How can a protein grip a surface where greasy helical side chains lie beside acidic ones and a stretch of β-strand? Nonpolar groups favor burial, while charges and backbone amides need partners once water is displaced. The target here is a type II toxin-antitoxin system RelE/ParE family toxin from a Polyangiaceae bacterium, and the binder is a nanobody.

Target sequence: MNVFISTRAGRAAARINARWSKHADFPSTFAQELLEAIDFLGSVDTPGTPFPTEKRPGLKRLLMPKSRCHIHFEIDERKQMIRVLHVWDGRRETTPKL

Starting nanobody: QVQLAESGGGLVQPGGSLRLSCSASGGFFLIYTMGWYRQAPGKQRELVASIGLGRRGKTNYADSVKGRFTISRDNVEKRVYLEMNNLKPEDTAVYYCNAGDFVGEYWGQGTQVTVSS

The two are predicted to dock like this:
Amino acid sequence: MNVFISTRAGRAAARINARWSKHADFPSTFAQELLEAIDFLGSVDTPGTPFPTEKRPGLKRLLMPKSRCHIHFEIDERKQMIRVLHVWDGRRETTPKL
Amino acid sequence: QVQLAESGGGLVQPGGSLRLSCSASGGFFLIYTMGWYRQAPGKQRELVASIGLGRRGKTNYADSVKGRFTISRDNVEKRVYLEMNNLKPEDTAVYYCNAGDFVGEYWGQGTQVTVSS
């Protein structure tokens, strides 16, 4: 499936990556995990875990365990597309409302 | 934010091949849709090929280059390639690397491709 990253998710990913690039002993950890996550989301049948909300009953979540970041996404089966709606750092942020 | 640099252009005979390369620095390469555009003298810049996110990003090609050109990306090395085969005189143009994100588009300075006998 194609993976699409929303404006909100793209801005968040860029901010997280900037922080990792400056501080960590392994400055590329987030970027490498995000690449692996994008490839995983596009290649598996039922990625992530259900994380439904009232607005988004099909919302799913994927944990990136090394960076401790989370990806919130939906699967559009009609368009064969995965929409990444948010990326957030579980150590620094509360769970976003989507 | 992202800076793009193209290379691999040159003079080639009809039927020949070239491989263009685009290196990216700055920004966050993984989230860009990448592409190649070209502009011949006196013509508008046109899309040649684009590639989406990830190692299996969706590719799109202009009809005039389908089956002859192949776009690819290397997300580790932050590079985009255009393999050009069976080149024709009408492929003569300046080729530009392009990166698009949620804010705007970013362009390289271009590399000249000349296909001539």

All structures and binding outcomes here are computational estimates, and none has been measured. Mutations are always in the nanobody, which is numbered sequentially rather than by an antibody scheme. Each step modifies the running best, initially the starting design, and is compared with it.

## Step 1: Position 28

What does F28Y do? In CDR1, Phe28 rests against the target's helical Ala13, Asn17, Phe30, Ala31 and Leu34.

Prediction: The design ranks far worse and has no reliable bound pose. In this setting, the added hydroxyl may be hard to accommodate on a mostly nonpolar patch.

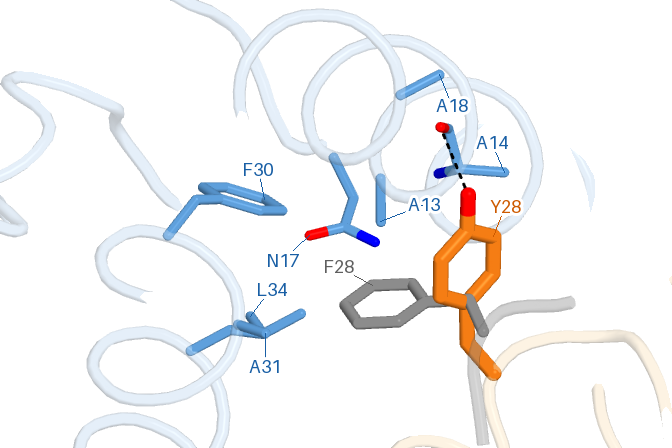
F28Y near Ala13, Asn17 and Leu34, with the old side chain gray, the new one orange and target residues blue. Dashes in these pictures mark polar contacts in a single prediction; the text goes by what most predictions agree on, which may be fewer bonds.

## Step 2: Positions 28, 58 and 104

What about F28Y+K58N+G104E? Besides Phe28, this replaces Lys58 in CDR2, which has a backbone hydrogen bond with target Asn2, and Gly104 in CDR3, which has no lasting contact.

Prediction: Predicted affinity falls sharply, and placement is uncertain. The extra mutations do not rescue Tyr28.

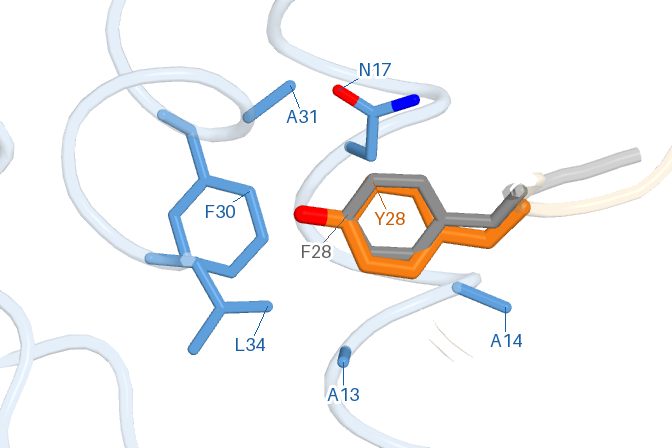
F28Y beside target Ala13, Asn17, Phe30 and Leu34.

## Step 3: Position 55

How does R55W fare? Arg55 in CDR2 lies against target Leu35 and holds Asp39 through a salt bridge and a backbone hydrogen bond.

Prediction: Predicted binding is essentially unchanged, so Arg55 stays. Tryptophan meets Leu35 and Glu36 and keeps the backbone bond, while binder Arg56 gains its own to Asp39. These contacts may offset the lost salt bridge.

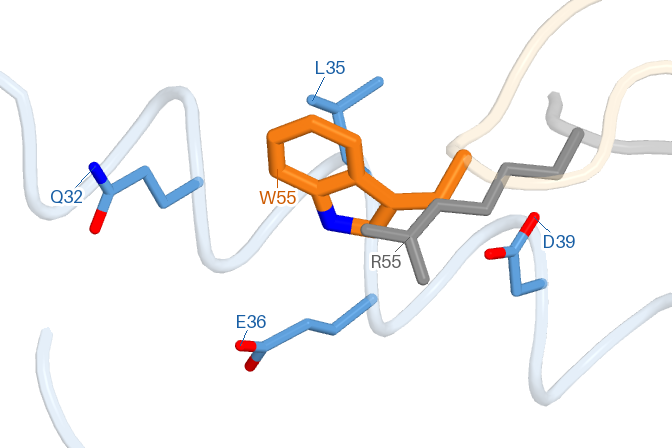
R55W with target Leu35, Glu36 and Asp39.

## Step 4: Positions 53, 57 and 102

What follows from L53F+G57Q+F102W? In CDR2, Leu53 touches target Ile5 and Gly57 grazes Asn2. In CDR3, Phe102 covers target Thr7, Gly10 and Arg11.

Prediction: The modelled interface deteriorates severely, leaving no dependable pose. All three side chains grow, so crowding is plausible, but none can be singled out.

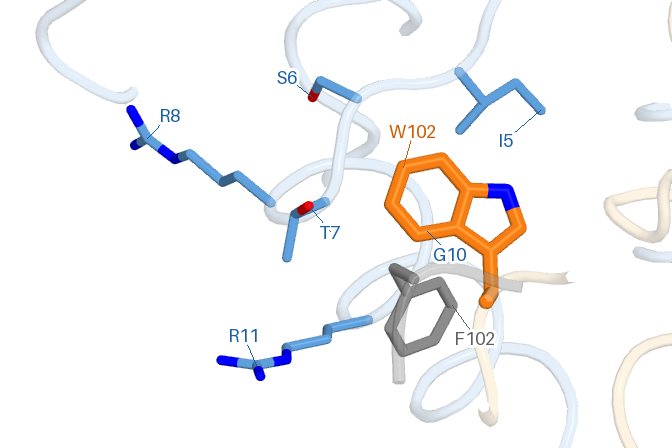
F102W laid onto the earlier pose, near target Thr7, Gly10 and Arg11.

## Step 5: Positions 28, 56 and 58

How does F28Y+R56S+K58N compare? Phe28 occupies the helical patch, Arg56 skims target Asn2 and Asp39, and Lys58 bonds to Asn2.

Prediction: It ranks far worse, with no settled orientation. F28Y alone does likewise, so little is learned about the other two mutations.

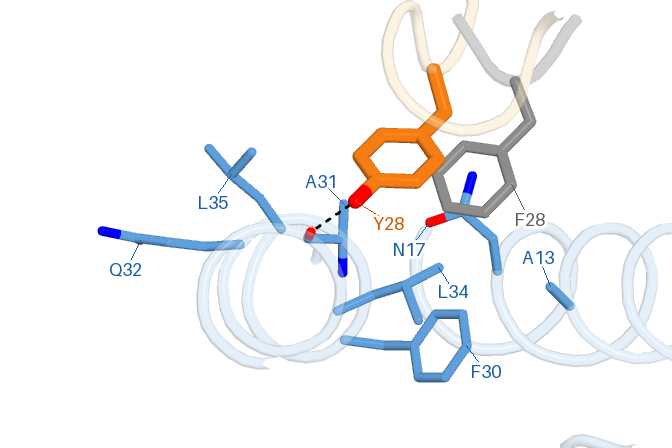
F28Y among target Ala13, Asn17, Phe30 and Leu34.

## Step 6: Position 55

What happens with R55S, which removes the arginine that touches target Leu35 and pairs with Asp39?

Prediction: Predicted binding is improved, and this becomes the running best. Ser55 keeps the backbone bond to Asp39 and adds a side-chain hydrogen bond. A compact hydroxyl apparently serves this carboxylate well without a salt bridge.

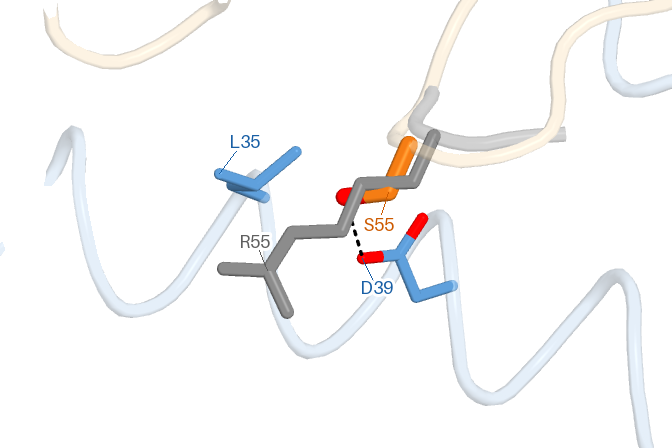
R55S beside target Leu35 and Asp39.

## Step 7: Positions 54 and 55

What is the effect of G54A+S55R? Gly54 lightly brushes target Leu35, Ile38 and Asp39, while Ser55 hydrogen-bonds to Asp39.

Prediction: The pair is computed to be highly unfavorable, with no trustworthy pose. The starting design docks with Arg55, so suspicion falls on Ala54. The loop may need glycine's small size or backbone freedom.

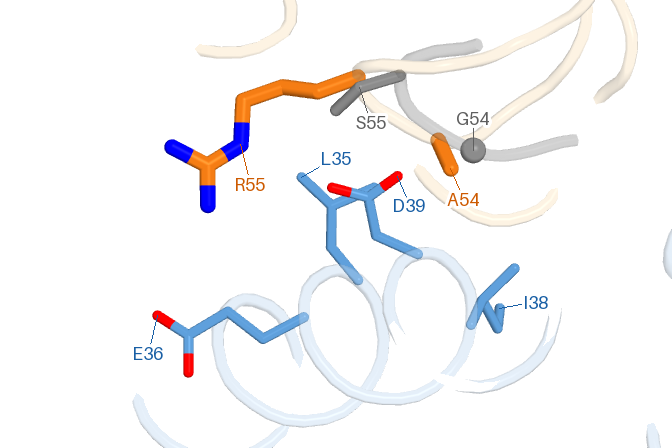
G54A+S55R near target Leu35, Glu36, Ile38 and Asp39.

## Step 8: Positions 53, 56 and 58

Where does L53A+R56K+K58Y lead? Leu53 contacts target Ile5, Arg56 just reaches Asp39 and Ser43, and Lys58 leans on Asn2.

Prediction: Predicted affinity falls steeply, and no clear pose emerges. Shortening Leu53 may sacrifice hydrophobic contact, although its effect is not isolated.

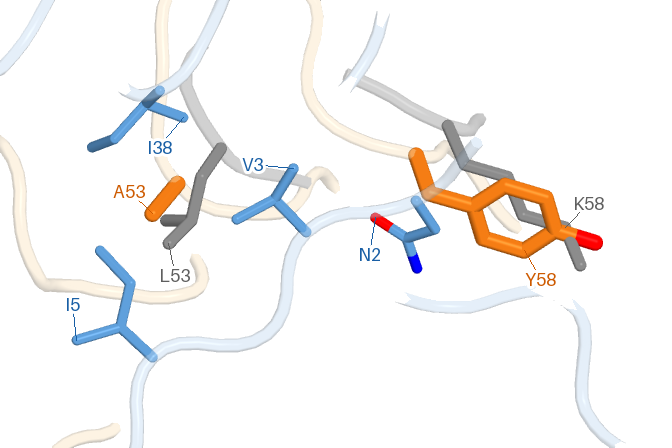
L53A and K58Y with target Asn2, Val3, Ile5 and Ile38.

## Step 9: Positions 28, 55 and 58

What does F28Y+S55R+K58N bring? The outgoing residues contact the target's helical patch, Asp39 and Asn2, respectively.

Prediction: Predicted binding is greatly reduced, and the docking is unreliable. Two of these mutations already have poor precedents: adding Tyr28 and giving up Ser55.

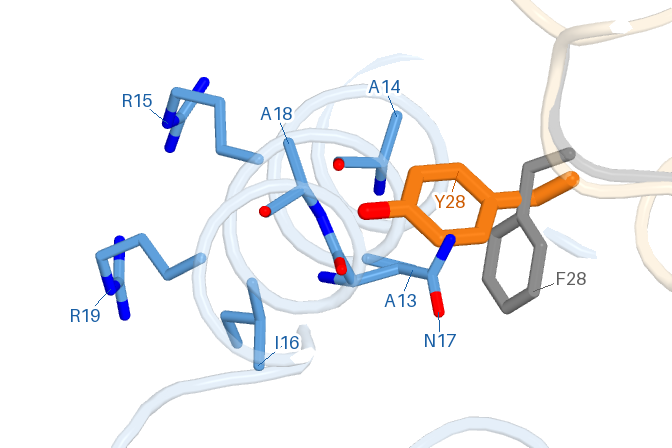
F28Y laid onto the earlier pose, near target Ala13, Ala14 and Asn17.

## Step 10: Position 28

How does F28Y alone behave with Ser55 present? Phe28 still sits on the target patch around Phe30 and Leu34.

Prediction: Again the design ranks far worse and lacks a credible pose. Serine at 55 does not make this tyrosine acceptable.

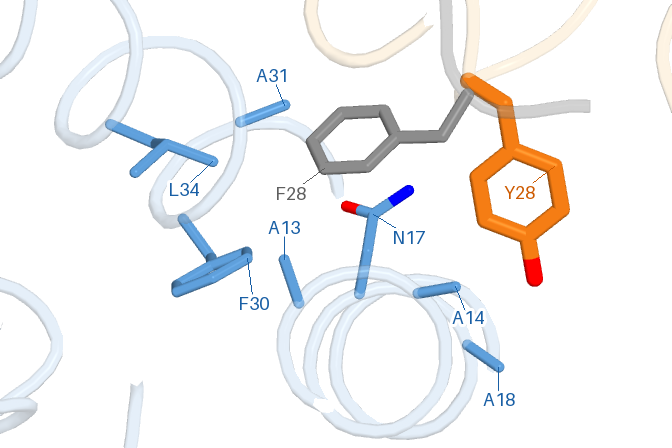
F28Y facing target Ala13, Asn17, Phe30 and Leu34.

## Step 11: Positions 28, 101 and 103

What comes of F28Y+D101L+V103D? Phe28 has its helical contacts, whereas Asp101 and Val103 in CDR3 make no consistent contact with the target.

Prediction: The modelled interface improves greatly, and all three mutations enter the running best. Leu101 lies along target Ile5, Ser6 and Thr7, and Asp103 hydrogen-bonds to the Thr7 backbone. Binder Phe102 now reaches target Phe4 and pairs backbone to backbone with Ile5. Tyr28 trades target Phe30 and Ala31 for Ala14, keeping Ala13, Asn17 and Leu34.

The new CDR3 grip on the strand probably supports a pose that accommodates tyrosine, though the individual contributions are not separated.

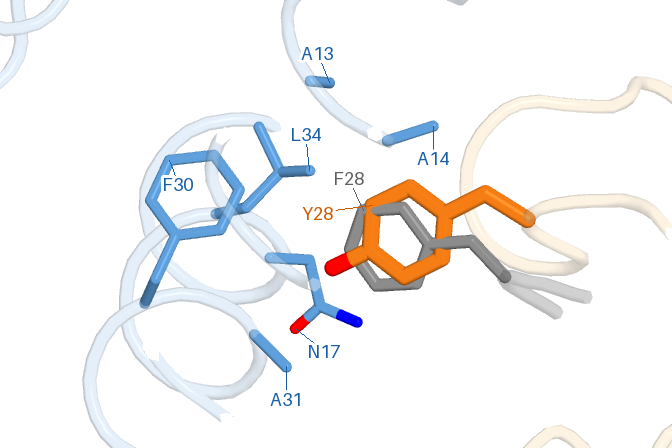
F28Y with target Ala13, Ala14, Asn17 and Leu34.

## Step 12: Positions 54 and 102

How does G54Y+F102L perform? Gly54 is in faint contact with target Leu35, Ile38 and Asp39. Phe102 spans Phe4, Ile5, Ser6, Arg83 and Leu85.

Prediction: Predicted binding is reduced. Leu102 keeps the backbone bond to Ile5 but no longer packs against it or Leu85. Tyr54 settles on Leu35 and Asp39, and binder Ser55 loses its bonds to Asp39. Either loss could matter.

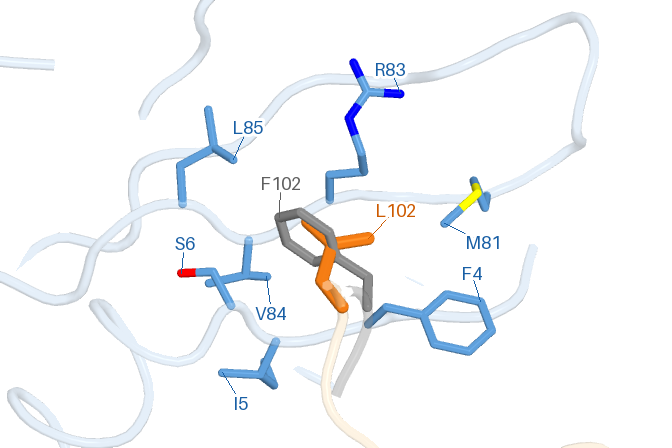
F102L against target Phe4, Ile5, Arg83 and Leu85.

## Step 13: Position 30

What does L30S change? Leu30 in CDR1 touches target Ala31.

Prediction: Predicted affinity falls. Ser30 finds no steady partner, probably because it is too short and polar to cover this nonpolar helix surface.

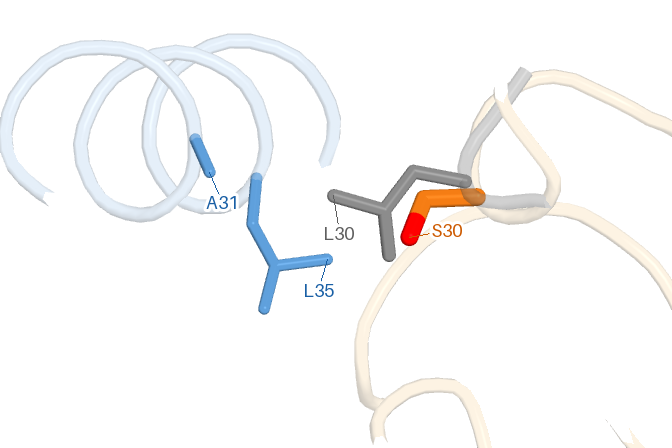
L30S near target Ala31 and Leu35.

## Step 14: Positions 28, 30 and 55

What about Y28R+L30N+S55L? Tyr28 contacts target Ala13, Ala14, Asn17 and Leu34, Leu30 meets Ala31, and Ser55 bonds to Asp39.

Prediction: The combination ranks far worse and cannot be placed reliably. It puts polar groups at hydrophobic contacts and a hydrocarbon beside an acid, and any of these mismatches may contribute.

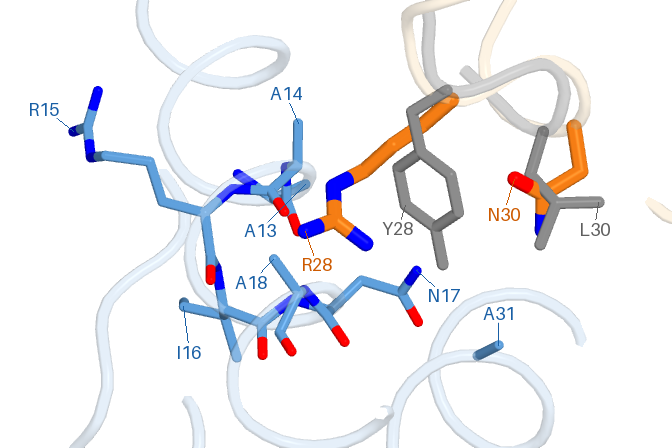
Y28R and L30N laid onto the earlier pose, near target Ala13, Asn17 and Ala31.

## Step 15: Position 54

What does G54Y do by itself, replacing the glycine that skims target Leu35, Ile38 and Asp39?

Prediction: It is computed to be strongly unfavorable. Tyr54 contacts Leu35 and Asp39, and binder Arg56 gains a salt bridge to Asp39, but Ser55 again loses its bonds there. The ring likely displaces the loop. The contacts do not explain why the loss is milder with F102L.

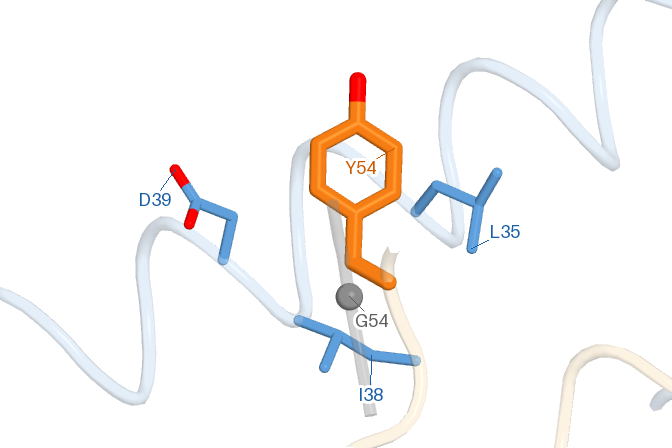
G54Y beside target Leu35, Ile38 and Asp39.

## Step 16: Position 53

How does L53F fare alone? Leu53 now nestles among target Val3, Ile5 and Ile38.

Prediction: The modelled interface deteriorates markedly. Phe53 touches the same residues, but binder Thr33 loses target Phe4, and Ser55 loses its backbone bond to Asp39. The larger ring may push its neighbors out of position.

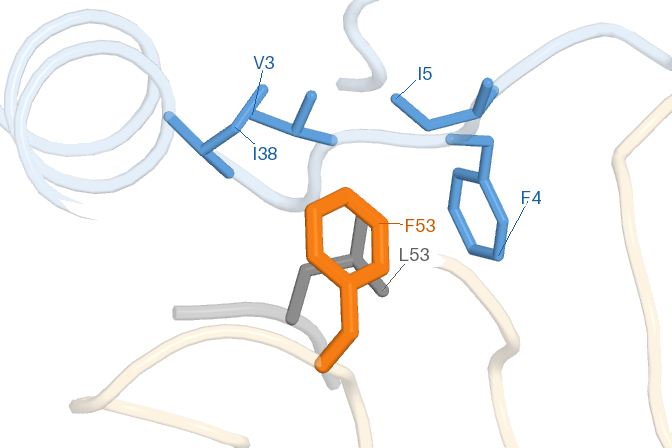
L53F among target Val3, Phe4, Ile5 and Ile38.

## Step 17: Positions 55 and 104

What results from S55K+G104N? Ser55 hydrogen-bonds to target Asp39, and Gly104 only brushes Thr7.

Prediction: Predicted affinity rises, and both mutations are kept. Lys55 retains the backbone bond to Asp39, lies along Leu35, hydrogen-bonds to Gln32 and forms a salt bridge with Glu36. Binder Arg56 adds a backbone bond to Asp39. Asn104 remains marginal, so lysine is the likelier contributor, though neither is tested alone.

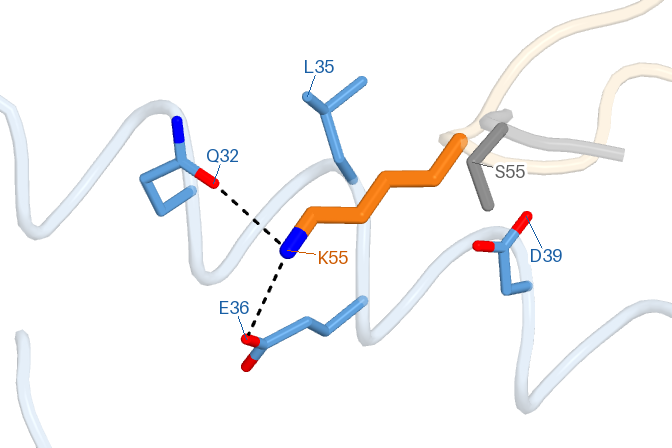
S55K with target Gln32, Leu35, Glu36 and Asp39.

## The best design

The step 17 design is the overall best. It carries F28Y+R55K+D101L+V103D+G104N, ranks far better than the start and has a confidently predicted interface.

Final sequence: QVQLAESGGGLVQPGGSLRLSCSASGGYFLIYTMGWYRQAPGKQRELVASIGLGKRGKTNYADSVKGRFTISRDNVEKRVYLEMNNLKPEDTAVYYCNAGLFDNEYWGQGTQVTVSS

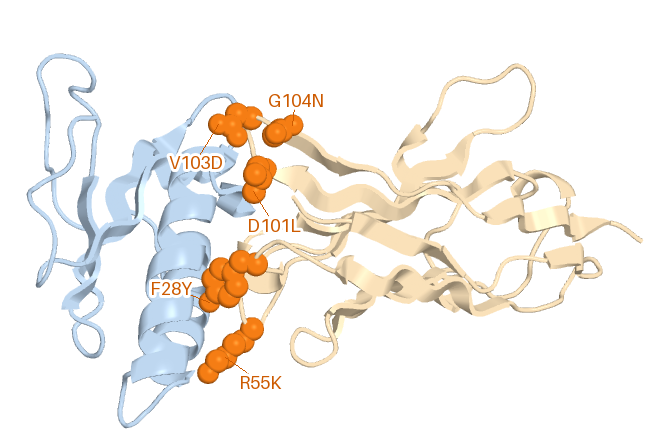
The final complex, with the target pale blue, the binder pale orange and side chains that differ from the start as orange spheres.

## What does this target want from a binder?

On the helices, the predictions favor an aromatic residue at binder position 28 and a hydrophobic one such as leucine at 30. Tyr28, which ends up hydrogen-bonded to target Asn17, is accepted only alongside the remodelled CDR3.

Along the target's first strand and adjoining loop, they favor CDR3 with hydrophobic Leu101, Phe102 paired to the Ile5 backbone, and Asp103 hydrogen-bonding to Thr7. Binder Ile31 and Thr33 add packing nearby.

In CDR2, they favor leucine at 53, glycine at 54, and a residue at 55 that keeps the backbone bond to target Asp39 while offering a polar partner: serine for Asp39, or lysine for Gln32 and Glu36. They disfavor extra bulk at 53 or 54 and small polar residues at 30.